Target, the bacterial plasmid stabilization system protein: MYKRFYSLFSKDDLEKLEERERRQTILKIRQLTFPFPDSLNIKKMSGKSDLYRMKTGKIRVLFYIDHELKRIIIRKIGFRKDVYRKLKN

Starting nanobody, numbered sequentially along its chain: QLQLVETGGGLVKPGGSLRLSCVVSGFTLQFYWMAWVRQAPGKELEWVSSILAIVGDIYYEDSVKGRFTISTDNAKNTLYLQMSSLKPEDTAVYYCARGGGYDPGAGYWGQGTQVTVSS

Computed backbone of the complex, before any changes:
């Protein structure tokens, strides 16, 4: 079973969300497993890496899969603009 | 109106046990990352353990794995740290924190409770 891990920034990202959005996002993260449940809105972001985006309402959860260690690594959480801005670097 | 109040610290012999409590008011702790962090004399803050109780995700710093257990009583809005097999290097002030627990400016912190492990 893959274990969820949270980056330093993703924990702070959750703090920044308004209560309703944070609660809804957390409940979707609770469902996040590998293999991915069909009920989650997940899209692969890159063809060469195991980088994924889960969408819930206006919030995106950017996460990475490490198959060797069987980990789901949650990297960033936020609105579309905020999540993708840092990826340009 | 947000408060985090730690209790349960004290003096204990090596190999002993203590249970720290953090009573939280002003927010529902199960929907927030909660952490224990500690600071030994003359040292920097060290993250110990974190929990997101509604999801059931729990993490420990390597040196405390198998000896410490983080938990919550969501009905009492209380965070716990059960410490066992205590060592002198565990001597520190232990803080309860909301948020990541490793950025002093990013969250709410309690006043701390002193844990002293000495032979």
């Amino acid at each position: 079973m893959y274990k969820r891990f949270y980056s330093l920034f993703s924990k702070d990202d959750l703090e920044k969300l308004e209560e309703r959005e944070r609660r809804q996002t957390i409940l979707k993260i609770r469902q996040l497993t590998f293999p991915f449940p069909d009920s989650l809105n997940i899209k692969k972001m890159s063809g060469k890496s195991d980088l994924y985006r889960m969408k819930t309402g206006k919030i995106r959860v950017l996460f990475y899969i490490d198959h060797e260690l069987k980990r789901i690594i949650i990297r960033k959480i936020g609105f579309r603009k905020d999540v993708y801005r840092k990826l340009k670097n | 109106q947000l408060q985090l109040v730690e209790t349960g610290g004290g003096l204990v012999k090596p190999g002993g046990s203590l249970r720290l409590s953090c009573v939280v008011s002003g927010f529902t702790l199960q929907f927030y990352w909660m952490a224990w962090v500690r600071q030994a004399p003359g040292k920097e803050l060290e993250w110990v353990s974190s929990i997101l109780a509604i999801v059931g995700d729990i993490y420990y710093e390597d040196s405390v794995k198998g000896r410490f257990t983080i938990s919550t009583d969501n009905a009492k809005n209380t965070l716990y740290l059960q410490m066992s097999s205590l060592k002198p290097e565990d001597t520190a002030v232990y803080y309860c924190a909301r948020g990541g627990g490793y950025d002093p400016g990013a969250g709410y912190w309690g006043q701390g409770t002193q844990v002293t492990v000495s032979s």

All structures and binding outcomes here are computed predictions, not measurements.

## Mutant 1

Problem: What happens when the binder's CDR1 takes F31→P and Y32→R?

Solution: The mutant scores far below the starting design, our baseline, and cannot be placed reliably. In the baseline, F31 rests against target R23, while Y32 touches target E15 and R22 and hydrogen-bonds to E19 and R22. Losing either ring could undermine this grip on the helical surface.

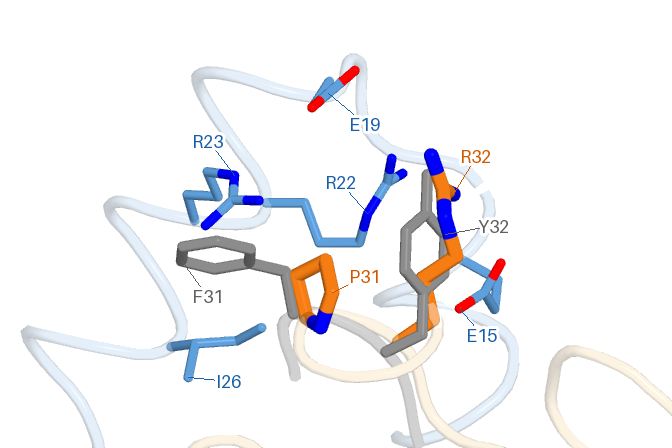
F31→P and Y32→R near target E15, E19, R22 and R23, with old side chains gray, new ones orange and target residues blue. Here and below, any dashes link polar atoms that lie close in one sampled model; the description keeps to bonds found in a majority of the models.

## Mutant 2

Problem: How do acids fare at these positions, with F31→E and Y32→D?

Solution: They score far below the baseline, with no dependable pose. Target R22 and R23 might welcome acids, but E15 and E19 could repel them, and both binder rings are again gone.

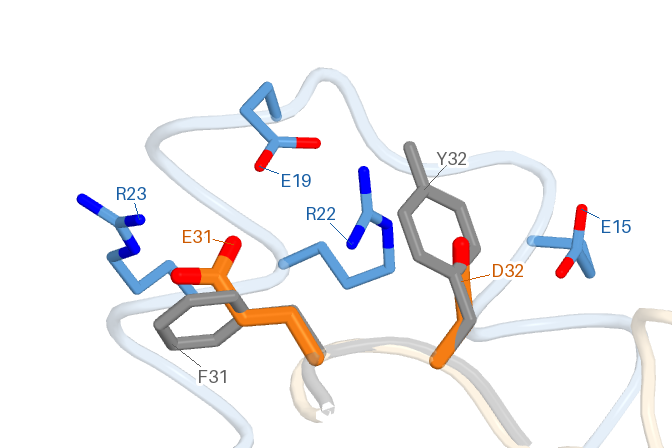
F31→E and Y32→D overlaid on the earlier pose, beside target E15, E19, R22 and R23.

## Mutant 3

Problem: What follows from V55→Y in CDR2 and R98→K in CDR3?

Solution: This is a far poorer predicted binder, and its placement is uncertain. Tyrosine may crowd the spot where V55 meets target I26 and R30, or lysine may fail to reproduce R98's salt bridge to target E15.

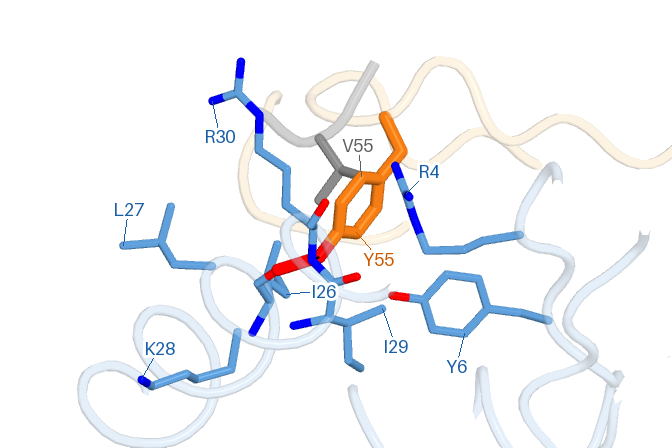
V55→Y among target R4, Y6, I26 and R30.

## Mutant 4

Problem: Where do F31→D and I54→F leave the binder?

Solution: It scores far below the baseline, without a trustworthy pose. Aspartate removes the ring lying against target R23. In CDR2, I54 only grazes target I26, L27 and R30, and phenylalanine may fit poorly there. Either substitution could be responsible.

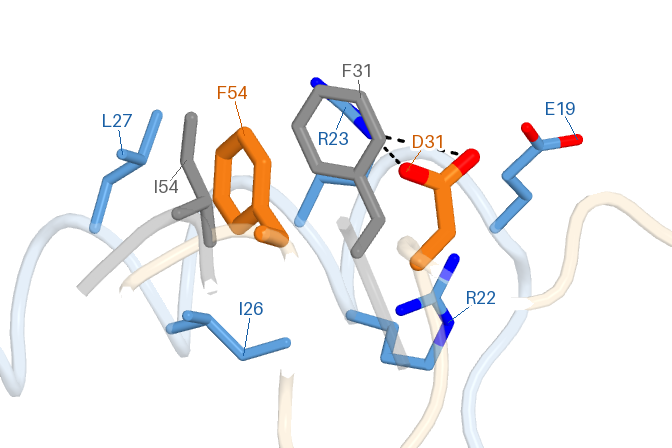
F31→D and I54→F near target R22, R23, I26 and L27.

## Mutant 5

Problem: What do Y102→L and D103→S do in CDR3?

Solution: The mutant scores above the baseline and replaces it. Previously, Y102 leans on target L8 and D103 sits near the likewise negative target D12; neither replacement makes a lasting contact. Relief from repulsion may outweigh the lost packing, though the substitutions are not tested separately.

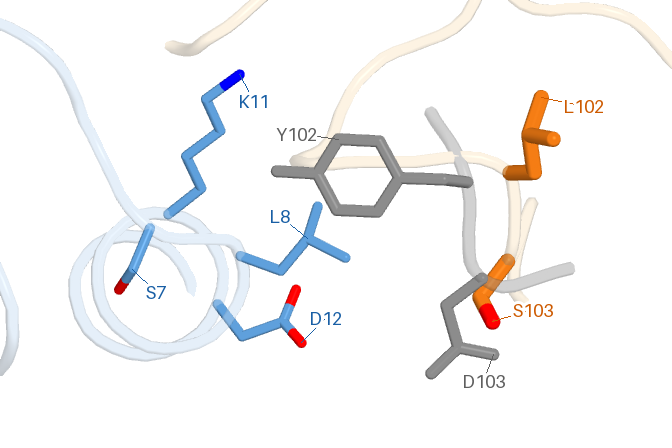
Y102→L and D103→S near target L8, K11 and D12.

## Mutant 6

Problem: How does the binder respond to W33→D in CDR1?

Solution: It becomes a far poorer predicted binder, with no reliable placement. W33 lies against target Y6 and K11. Aspartate could complement the lysine's charge, but this site seems to need a broad nonpolar surface.

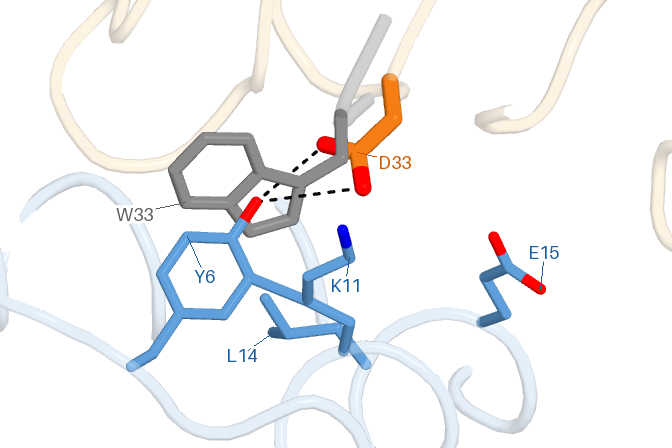
W33→D beside target Y6, K11, L14 and E15.

## Mutant 7

Problem: What is the effect of Y59→P in CDR2?

Solution: The mutant scores far below the baseline. Y59 covers K3, F5 and Y6 on the target's strand and hydrogen-bonds to the backbone of R4. Proline merely brushes target K11, so losing that strand anchor probably explains the drop.

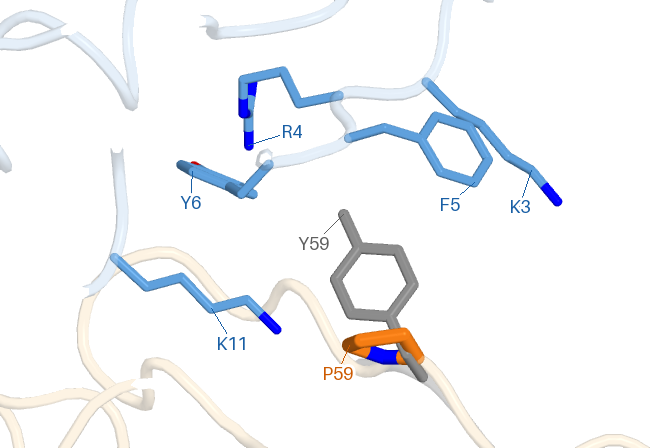
Y59→P beside target K3, R4, F5 and Y6.

## Mutant 8

Problem: How does a binder carrying W33→F and V55→S compare?

Solution: It scores below the baseline. F33 still meets target Y6 and K11 and adds L14, but S55 only skims target R4, I26 and R30. Despite new packing by binder F31 and I54, hydrogen bonds disappear from Y32 to target E19 and from D57 to target Y6. Those losses may outweigh the gains.

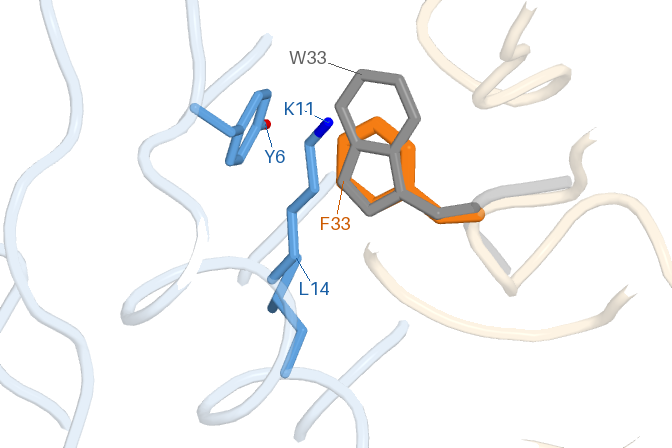
W33→F beside target Y6, K11 and L14.

## Mutant 9

Problem: What if V55→Q accompanies G100→E in CDR3?

Solution: The result is a far poorer predicted binder whose pose is unresolved. Glutamine puts a longer, polar group where valine meets target I26 and R30. Binder G100 lightly touches target K11 and D12, so glutamate could add crowding or repulsion from D12.

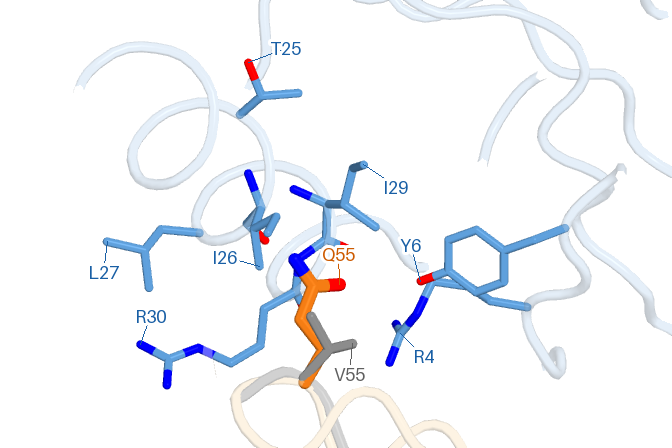
V55→Q overlaid on the earlier pose, near target I26, I29 and R30.

## Mutant 10

Problem: What do Y32→N and V55→I mean for the binder?

Solution: It scores below the baseline. I55 adds target I29 to its neighbors. N32 keeps contact with target E15 and a hydrogen bond to R22, but loses the bond to E19. New CDR1 backbone hydrogen bonds form, yet binder R98 now lies near the positive target R22. That repulsion and the missing ring are plausible costs.

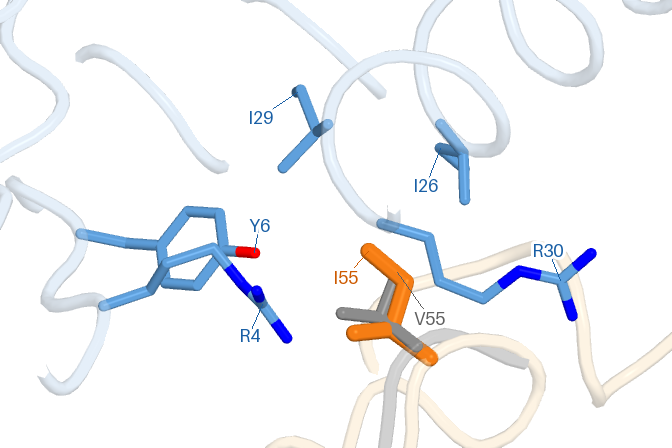
V55→I beside target I26, I29 and R30.

## Mutant 11

Problem: What does W33→F do alone?

Solution: It gives a better predicted binder, which becomes the baseline. The smaller ring retains target Y6 and K11 and reaches L14, perhaps letting the surfaces settle together: binder L52 now meets target Y6, and the backbone of binder I58 hydrogen-bonds to target K3. This points to V55→S as the liability in mutant 8.

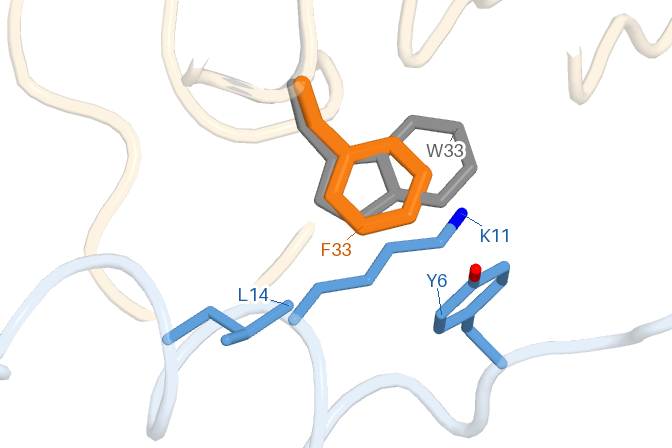
W33→F with target Y6, K11 and L14.

## Mutant 12

Problem: How do I54→G and V55→A play out in CDR2?

Solution: The pair scores above the baseline and is carried forward. G54 gives up packing against target I26 but keeps a backbone hydrogen bond to R30. A55 trades contact with target R30 for a backbone hydrogen bond to R4. Binder F31 gains target I26 and L27, while F33 loses target L14. Smaller side chains may let the loops reseat.

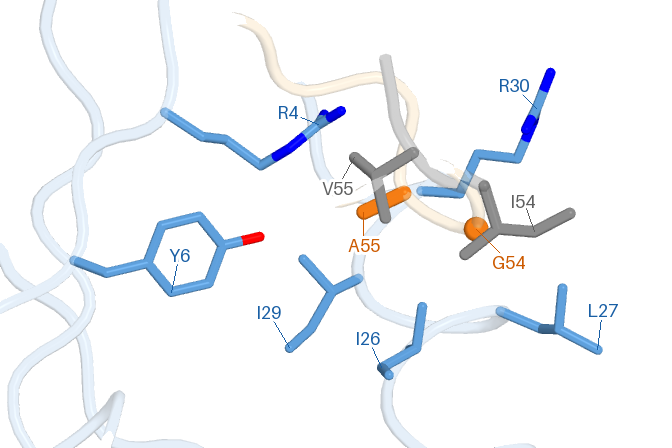
I54→G and V55→A near target R4, I26, L27 and R30.

## Mutant 13

Problem: What comes of D57→G in CDR2 with R98→L in CDR3?

Solution: The mutant scores far below the baseline and has no convincing pose. It removes the salt bridges from D57 to target R4 and from R98 to target E15, along with D57's hydrogen bond to target Y6. These pairings likely matter, though their separate shares are unknown.

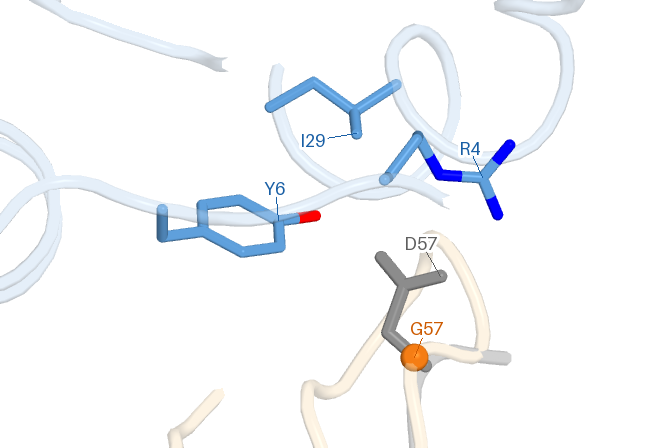
D57→G overlaid on the earlier pose, near target R4, Y6 and I29.

## Mutant 14

Problem: What happens with G100→A in CDR3?

Solution: The mutant scores about level with the baseline, so glycine stays. G100 scarcely reaches target K11, and alanine makes no persistent contact, suggesting that a methyl group matters little here.

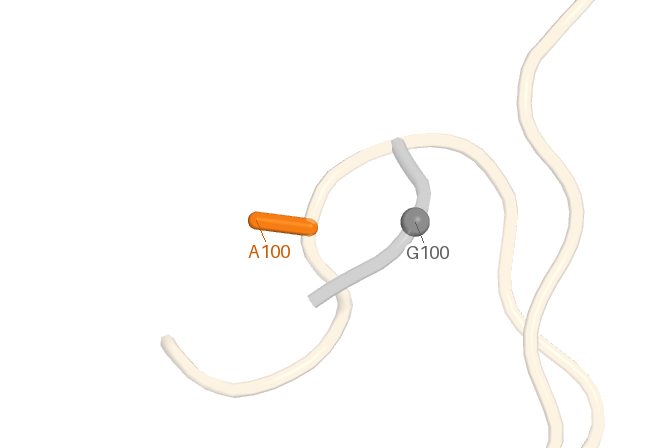
G100→A, with no target residue close enough to draw.

## Mutant 15

Problem: How does Y32→L fare in CDR1?

Solution: It yields a far poorer predicted binder. Leucine still touches target R22 but loses E15 and the hydrogen bonds to E19 and R22. Despite some new contacts elsewhere, binder A55 and D57 lose hydrogen bonds to target R4 and Y6, respectively. This charged patch appears to favor a ring with a polar tip.

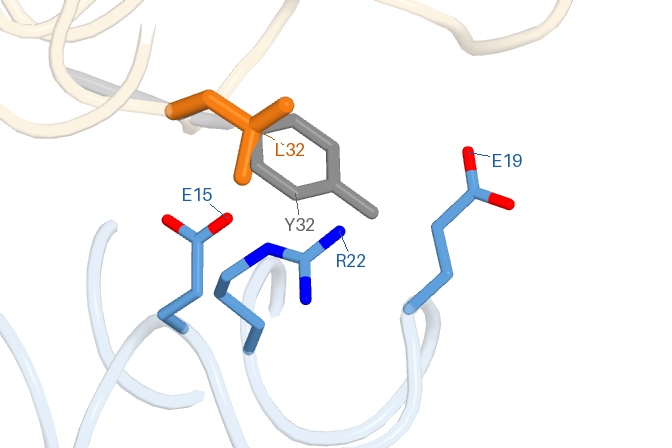
Y32→L beside target E15, E19 and R22.

## Mutant 16

Problem: Where does the binder land with F33→W and Y59→K?

Solution: It scores far below the baseline. W33 keeps target Y6 and K11, but K59 retains only F5 of the target's strand, and binder I58 loses its hydrogen bond to target K3. The missing tyrosine probably matters, as in mutant 7, although reversing W33→F may also contribute.

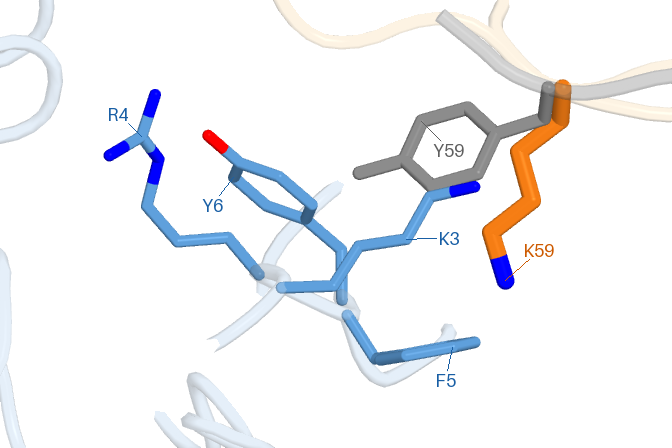
Y59→K beside target K3, R4, F5 and Y6.

## Mutant 17

Problem: What results from G99→Y and L102→D in CDR3?

Solution: The mutant scores about the same as the baseline, which stands. Neither original residue holds a steady contact. Y99 now nestles against target L8 and K11 and hydrogen-bonds to D12, but D102 brings negative charge near that same aspartate. Binder F33 regains target L14, while Y59 loses target Y6. Gains and costs may cancel.

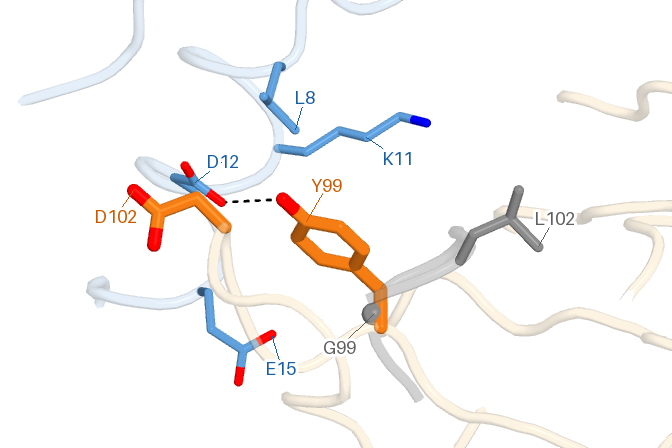
G99→Y and L102→D near target L8, K11, D12 and E15.

## What this target wants

The best design is mutant 12, a far better predicted binder than the start, with a confidently modelled interface. It carries W33→F, I54→G, V55→A, Y102→L and D103→S.

Final sequence: QLQLVETGGGLVKPGGSLRLSCVVSGFTLQFYFMAWVRQAPGKELEWVSSILAGAGDIYYEDSVKGRFTISTDNAKNTLYLQMSSLKPEDTAVYYCARGGGLSPGAGYWGQGTQVTVSS

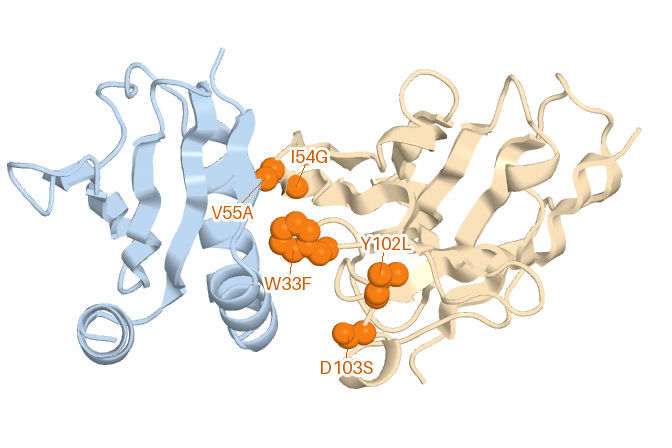
The final complex, with the target pale blue, the binder pale orange and side chains that differ from the start as orange spheres.

The predictions favor aromatic side chains in CDR1: F31 against target R22, R23, I26 and L27; Y32 hydrogen-bonding to target E19 and R22; and phenylalanine over tryptophan at 33, against target Y6 and K11. In CDR2, they favor Y59 along the target's K3–Y6 strand, nonpolar L52 against target Y6 and I26, and the small pair G54 and A55, which, like I58, bond through the backbone. They also favor keeping the salt bridges from binder D57 to target R4 and from binder R98 to target E15.

The predictions disfavor removing the binder's rings at 32, 33 or 59. Less certainly, because the evidence comes from paired substitutions, they argue against proline or acids at 31, polar or bulky side chains at 55, and an uncompensated acid near target D12.